A tyrosine on one of the target's strands lies at the heart of this binding site, flanked by loops rich in acidic residues. The target is a large polyvalent protein-associated domain-containing protein from Bacillota, and the binder is a helical minibinder of 93 residues.

Target sequence: MNTRICYLYRDSDNYKVHNMCVIHGELTDSQIDQILECCDMGEYFIPSQVGLPERKFDEFDSERDHCWFELNRDGFESCNQEADTFLTAEQLTANFQACKNNWRDDLAPNGMEGPTL

Starting binder: MLPFLEKIQKVAEKILRNGEDAMEAVEEEGLDDEEIIGQLRNLGQARRKYEEAKANPNSTREEKRKHLLHFLRLQSPLADDIYDELDRVRAAQ

Here is the predicted structure of the unmutated complex.
């Protein structure tokens, strides 16, 4: 049994890109509670910082784009699908715990701190 | 039912995608539901506060994040609920 995780990118104009990734193993209810507690406002996270893929619009637009994605409890589902990544339920939970109160929302899309003008 | 939902969608799009003042958009489309108007007003205020924080050189990164996330969260009740209801009504036709 693996876990399918669905999460959402929403720009400031309410254009949306749905994201999905299947990880190894089942997340327990306690692990899901911990993951959501680590998110900003219990919902917002940055997928690349926890090892999850990011799908959003092709071009960065400083007026509409940001780095935050939405995660909710209904986005987690046990499944028999083959995993899309090497991440396990335990590794993902630990990655979120490491990001709690430490989310880096000041990085440019290429991993540099802020825009380099 | 469909015309009412389409009015709400048009107002939300004017606020979100055209940057229009919420109460002007409500008046232009003739929306008169008190609860929905309240939600649209809150959405417009959140967008304005986020835009003001983004434009203010004295705003901290933390302040900009708080306004952004608050604004994003308000989009869900209006956008997701209204679009889901429109899809249900259109599929039934």
């Amino acid at each position: 049994m693996n876990t399918r995780i669905c999460y959402l990118y929403r720009d400031s104009d309410n254009y949306k890109v749905h994201n999905m990734c299947v990880i190894h193993g089942e997340l327990t209810d306690s692990q899901i509670d911990q993951i959501l507690e680590c998110c900003d406002m219990g919902e917002y996270f940055i997928p690349s910082q926890v090892g999850l893929p990011e799908r959003k619009f092709d071009e960065f637009d400083s007026e509409r784009d940001h780095c935050w994605f939405e995660l909710n409890r209904d986005g987690f589902e046990s499944c028999n699908q083959e995993a899309d990544t090497f991440l396990t339920a335990e590794q993902l939970t630990a990655n979120f715990q490491a990001c709690k109160n430490n989310w880096r929302d000041d990085l440019a899309p290429n991993g540099m701190e802020g825009p380099t003008l | 039912m469909l015309p009412f939902l389409e009015k709400i969608q048009k107002v939300a799009e004017k606020i979100l995608r055209n940057g229009e003042d919420a109460m002007e958009a409500v008046e232009e489309e003739g929306l008169d539901d008190e609860e929905i108007i309240g939600q649209l007003r809150n959405l417009g205020q959140a967008r304005r506060k986020y835009e003001e924080a983004k434009a203010n050189p004295n705003s901290t990164r933390e302040e900009k994040r708080k306004h952004l996330l608050h604004f994003l969260r308000l989009q869900s009740p209006l956008a997701d609920d209204i679009y889901d209801e429109l899809d249900r009504v259109r599929a039934a036709q």

Every structure and outcome here comes from computation, not from an experiment. Each design mutates the best design so far and is compared with it. Residues belong to the binder unless identified as the target's.

## Design 1

Is mutating Leu16 to Phe, Phe71 to Ala and Leu72 to Ile harmful or helpful?

Result: Harmful, by prediction. On helix 4, Ile72 keeps target His66 but loses target Arg10 and Tyr44, while Ala71 gives up target Ser12. On helix 1, Phe16 only grazes target Asp13. Looser packing probably explains the decline.

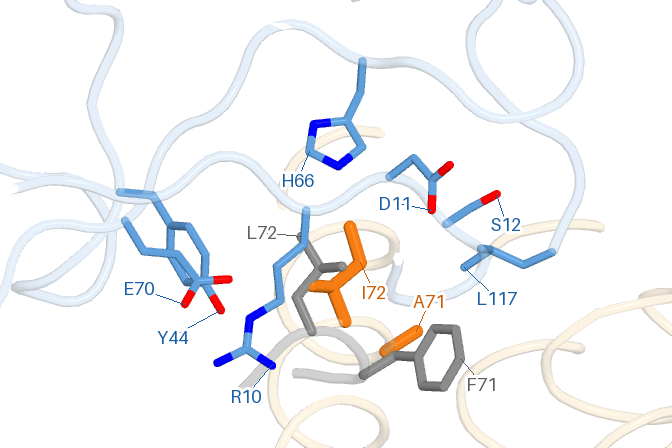
Leu72 to Ile and Phe71 to Ala, with old side chains gray, new ones orange and target residues, including Ser12, Tyr44 and His66, blue. Here and below, any dashes link polar atoms that lie close in one sampled model; some don't hold up in repeat predictions, and the text doesn't count them.

## Design 2

What's the effect of Arg47 to Asn and Arg61 to Glu on binding?

Result: Strongly negative, as modelled, with no reliable placement of the binder. Arg47, on helix 3, normally forms a salt bridge with target Asp13, and Arg61, on helix 4, rests against target Asp105 and Asp106. The mutations plausibly remove attraction and add repulsion.

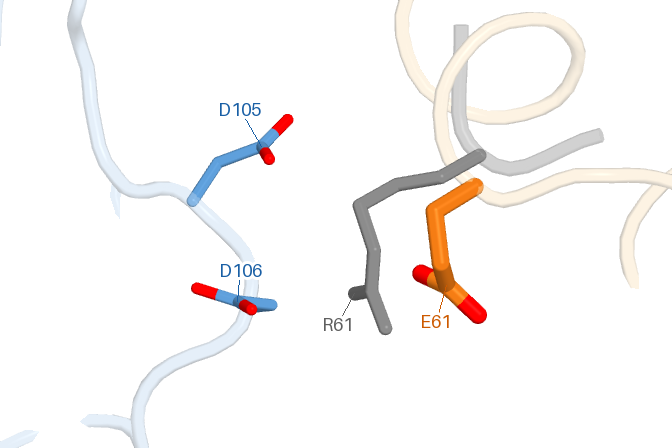
Arg61 to Glu, with target Asp105 and Asp106.

## Design 3

Is Leu68 to Lys with Leu72 to Met an upgrade?

Result: No, a large predicted downgrade. The original leucines both lie against target His66, and Leu72 also meets target Arg10 and Tyr44. More flexible side chains, one charged, may disrupt this packing, though the new arrangement is uncertain.

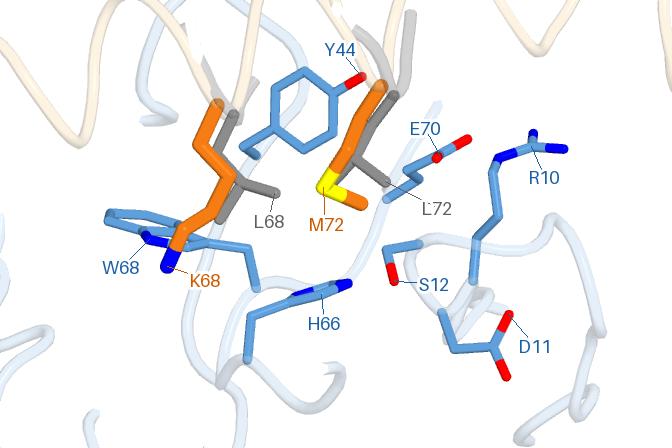
Leu68 to Lys and Leu72 to Met, with target Tyr44, His66 and Trp68.

## Design 4

Is mutating Arg17 to Glu, Arg65 to Leu and Leu72 to Lys harmful or helpful?

Result: Very harmful, by prediction, and no dependable complex emerges. Arg17 normally contacts target Asp13 and Tyr15, and Arg65 pairs with target Asp40. Losing these positive charges could hurt, as could putting a charge where Leu72 packs.

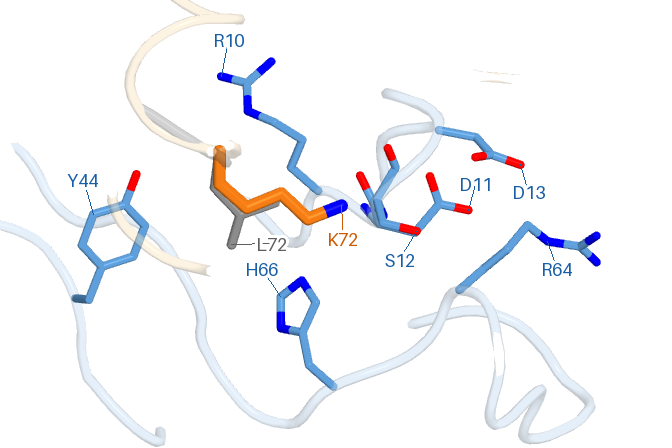
Leu72 to Lys, overlaid on the earlier design's pose, with target Arg10, Tyr44 and His66.

## Design 5

What's the effect of Arg47 to Tyr, Arg61 to Asn and Asp80 to Glu?

Result: Negative, as computed. Both arginines facing target aspartates are removed again, and a longer acid replaces Asp80, which pairs with target Arg10 and Lys16. Poorer charge matching is plausible, but the binder's position is too uncertain to tell.

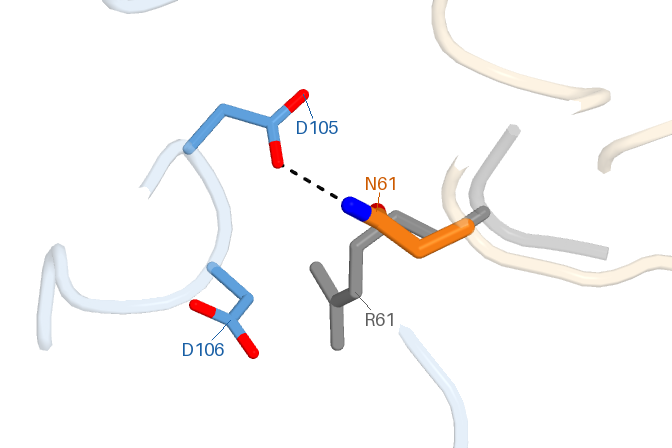
Arg61 to Asn, with target Asp105 and Asp106.

## Design 6

Is combining Lys66 to Arg, Ser76 to Gly and Ala79 to Leu an upgrade?

Result: Yes, a predicted upgrade, and all three helix 4 mutations carry forward. Arg66 forms a salt bridge with target Asp40, where lysine has no lasting contact. The larger Leu79 settles against target Asn14, while Gly76, like serine, only brushes target Arg10. Either new contact may contribute.

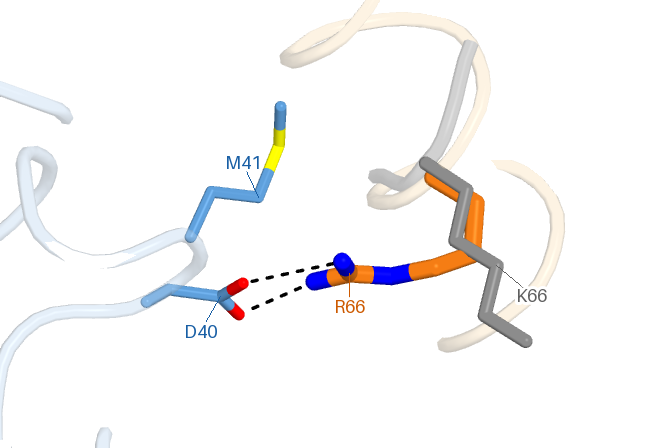
Lys66 to Arg, with target Asp40 and Met41.

## Design 7

Is mutating Arg66 to Lys, Phe71 to Leu and Gly76 to Ser harmful or helpful?

Result: Harmful, as modelled. The bridge from position 66 to target Asp40 disappears although the charge remains, and Leu71 scarcely reaches target Ser12. Side-chain shape may therefore matter at both positions.

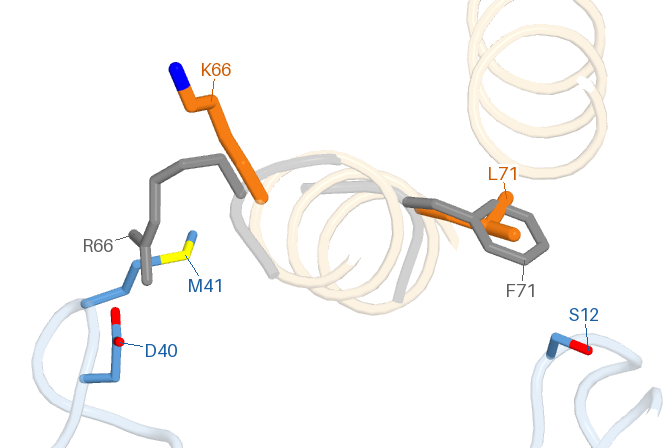
Phe71 to Leu and Arg66 to Lys, with target Ser12, Asp40 and Met41.

## Design 8

What's the effect of Leu16 to Ala and Gly76 to Glu on binding?

Result: Negative, by prediction. The short Ala16 loses most of leucine's contact with target Asp13. Glu76 brings a negative charge near target Glu43 and Glu70, which probably repel it.

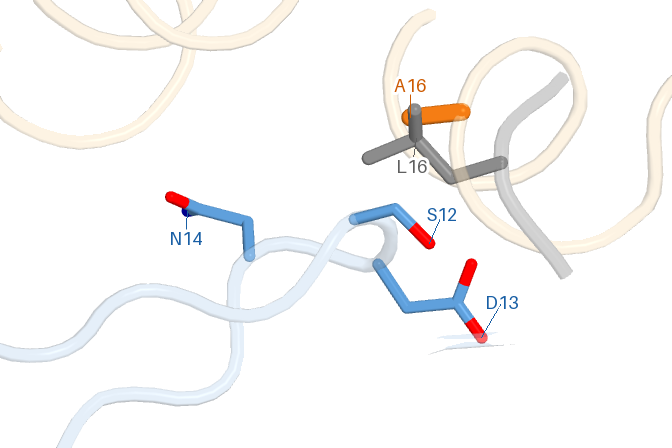
Leu16 to Ala, with target Ser12, Asp13 and Asn14.

## Design 9

Is Glu51 to Arg with Arg61 to Lys an upgrade?

Result: Yes, a computed upgrade, and both mutations are kept. On helix 3, Arg51 replaces a like charge near target Glu63 with a salt bridge and a hydrogen bond to that residue's backbone. This plausibly outweighs Lys61 drawing away from target Asp105 and Asp106, and the loss of salt bridges from Arg47 and Arg73.

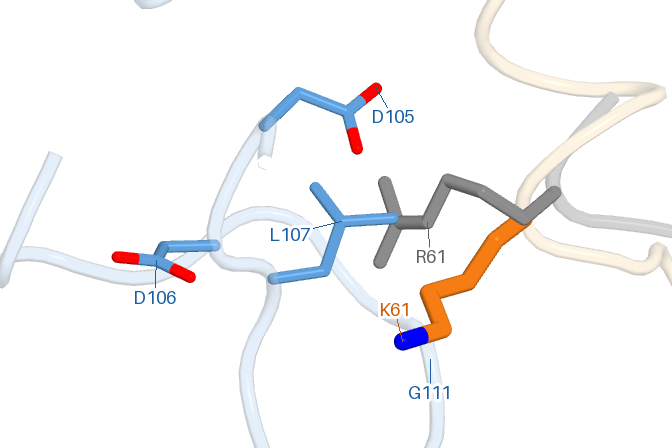
Arg61 to Lys, with target Asp105, Asp106 and Gly111.

## Design 10

Is mutating Arg17 to Gln, Arg73 to Phe and Gly76 to Ser harmful or helpful?

Result: Harmful, as computed. Gln17 keeps a hydrogen bond to target Tyr15 but loses the one to the backbone of target Asp13. Phe73 adds packing against target Tyr44, and Ser76 changes little. Removing two positive charges near an acidic surface may cost more than the ring supplies.

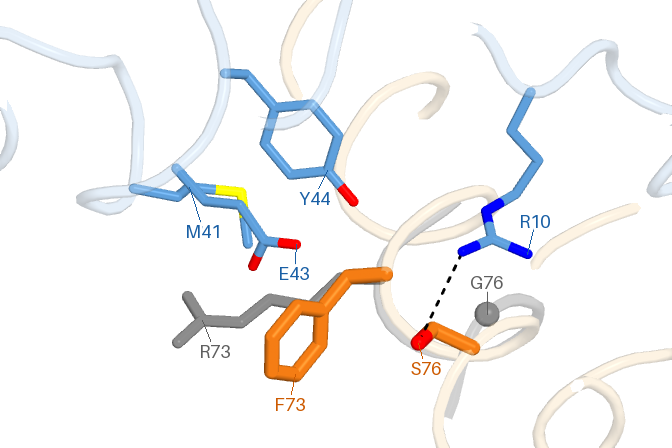
Arg73 to Phe and Gly76 to Ser, with target Arg10, Met41, Glu43 and Tyr44.

## Design 11

What's the effect of Leu16 to Pro and Leu69 to Glu on binding?

Result: Strongly negative, by prediction, leaving no trustworthy bound structure. Leu69 normally nestles among target Asp40, Met41, Tyr44 and Trp68, a largely nonpolar patch with an acidic edge that should disfavor glutamate. Proline may also distort helix 1.

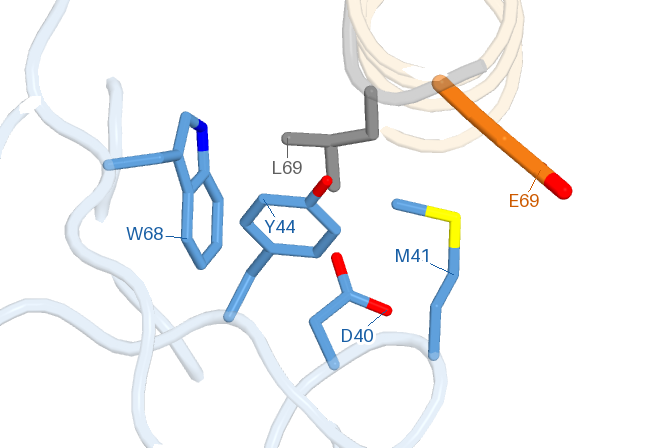
Leu69 to Glu, with target Asp40, Met41, Tyr44 and Trp68.

## Design 12

Is Lys64 to Glu with Gln75 to Tyr an upgrade?

Result: No, a large modelled downgrade. Tyr75 retains the hydrogen bond to the backbone of target Ser12 and lies against target Arg10 and Asn14, while Leu79 loses target Asn14. Position 64 has no stable contact either way. Crowding or added negative charge may matter, but the contacts do not explain so large a drop.

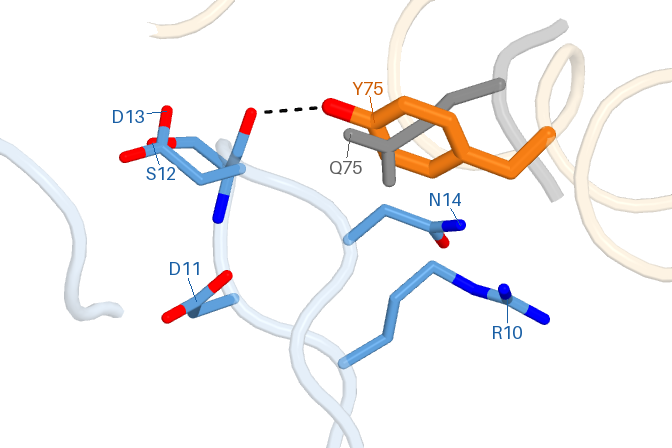
Gln75 to Tyr, with target Arg10, Ser12 and Asn14.

## Design 13

Is Leu69 to Met harmful or helpful?

Result: Harmful, by prediction. Methionine touches the same target residues as leucine, but Arg73 loses its backbone hydrogen bond to target Tyr44, even as Gln75 gains contacts. Because this mutation stands alone, it suggests that branched leucine fits the patch better.

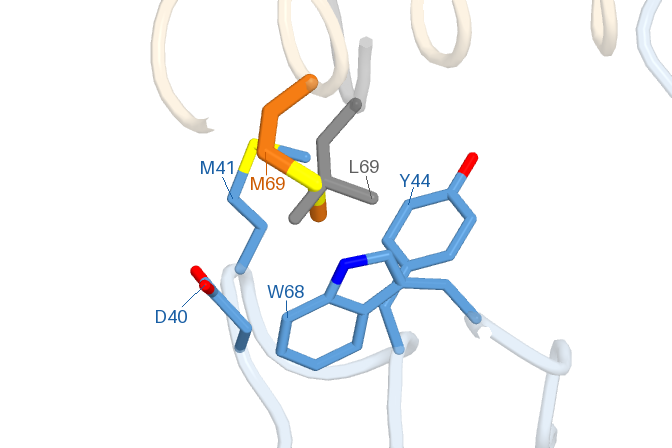
Leu69 to Met, with target Asp40, Met41, Tyr44 and Trp68.

## Design 14

What's the effect of Phe71 to Gly, Leu72 to Tyr and Asp80 to Ser?

Result: Strongly negative, as modelled. Tyr72 reaches more of the target, including a hydrogen bond to the backbone of target Ser12. However, Gly71 loses that serine, and Ser80 trades salt bridges with target Arg10 and Lys16 for a hydrogen bond to the arginine. These losses probably dominate, and glycine may loosen the helix.

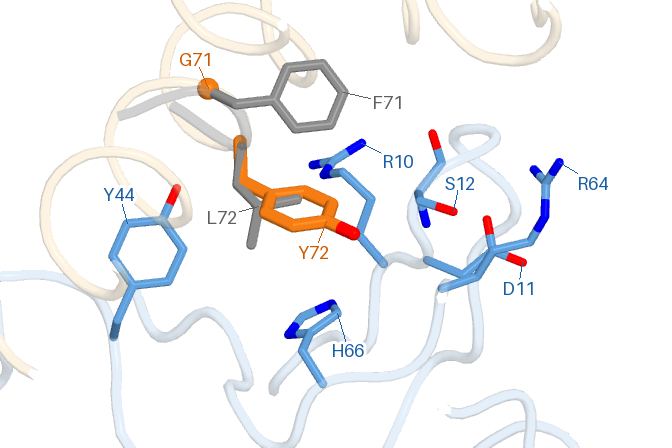
Leu72 to Tyr and Phe71 to Gly, with target Arg10, Ser12, Tyr44 and His66.

## Design 15

Is Arg41 to Glu an upgrade?

Result: No, more of a predicted sidegrade, and it is not kept. Neither side chain at this helix 3 position holds on to the target, which probably explains why reversing the charge matters so little.

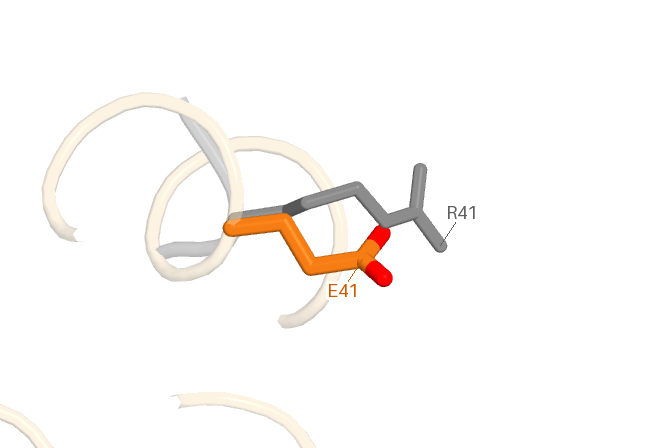
Arg41 to Glu, with no target residue near enough to draw.

## Design 16

Is Arg66 to Ala harmful or helpful?

Result: Harmful, as computed. Alanine cannot form the salt bridge with target Asp40. Elsewhere, Arg17 loses its hydrogen bond to the backbone of target Asp13, while Arg73 regains target Glu43. This lone mutation supports a contribution from Arg66 in designs 6 and 7.

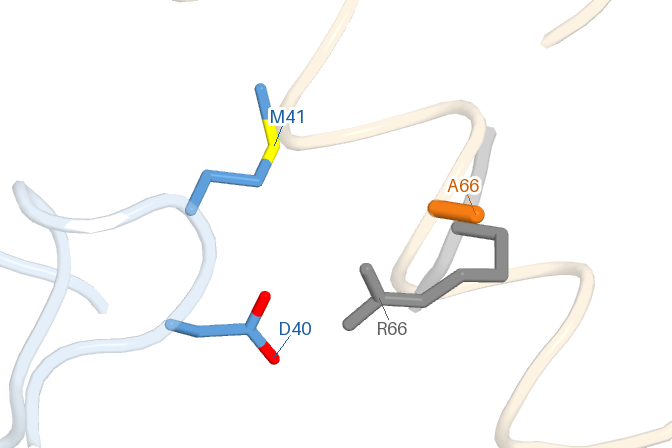
Arg66 to Ala, with target Asp40 and Met41.

## Design 17

What's the effect of Asp81 to Pro on binding?

Result: Positive, by prediction, and the mutation is kept. Neither residue at this helix 4 position makes lasting target contact, so direct interactions do not explain the gain. Arg73 now rests against target Tyr44, and Gln75 gains packing with target Arg10 and a hydrogen bond to the backbone of target Asn14. Proline may subtly reposition the helix.

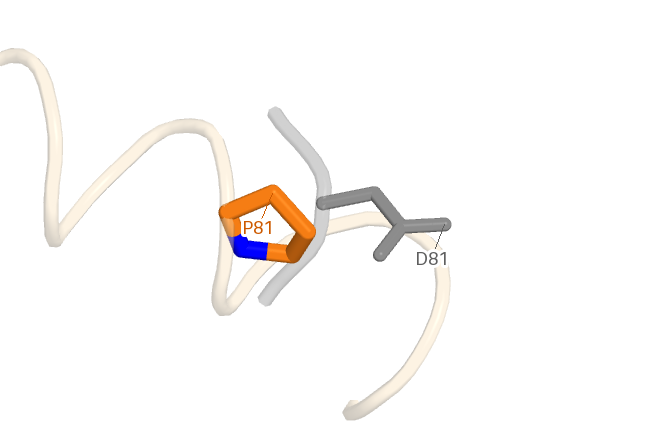
Asp81 to Pro, with no target residue near enough to draw.

## What the predictions favor

Design 17 is the overall best, predicted to be far better than the start. It carries Glu51 to Arg, Arg61 to Lys, Lys66 to Arg, Ser76 to Gly, Ala79 to Leu and Asp81 to Pro.

Final binder: MLPFLEKIQKVAEKILRNGEDAMEAVEEEGLDDEEIIGQLRNLGQARRKYREAKANPNSTKEEKRRHLLHFLRLQGPLLDPIYDELDRVRAAQ

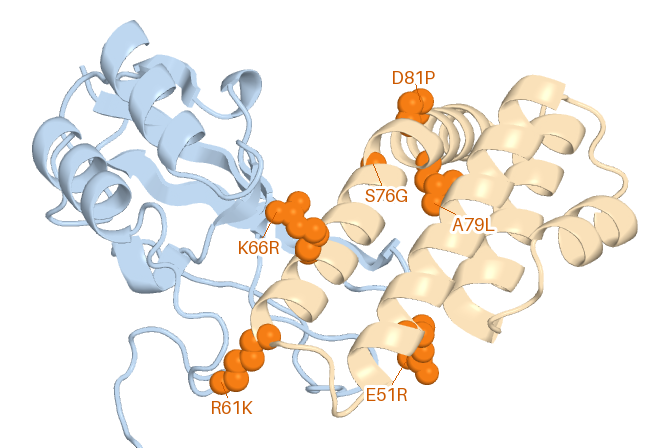
The final complex, with the target pale blue, the binder pale orange and side chains that differ from the start as orange spheres.

The predictions favor a nonpolar center on helix 4: Leu69 against target Met41, Tyr44 and Trp68, Leu68 and Leu72 against target His66, and Phe71 against target Ser12. Beside it, Gln75 hydrogen-bonds to the target backbone and Leu79 covers target Asn14, while Leu16 on helix 1 meets target Asp13.

Around that center, they favor positive side chains facing the acidic loops: Arg17 by target Asp13, Arg51 and Lys54 by target Glu63, Lys61 by target Asp106, and Arg65 by target Asp40 and Asp105. Arginine also beats alanine at position 66, although its salt bridge is not evident in the final complex. Asp80 supplies the opposite charge for target Arg10 and Lys16.

The predictions disfavor methionine at position 69. With less certainty, because the mutations come in groups, they also argue against charging the central leucines, shrinking Phe71, enlarging Gln75, neutralizing Asp80 and placing acids beside the target's own.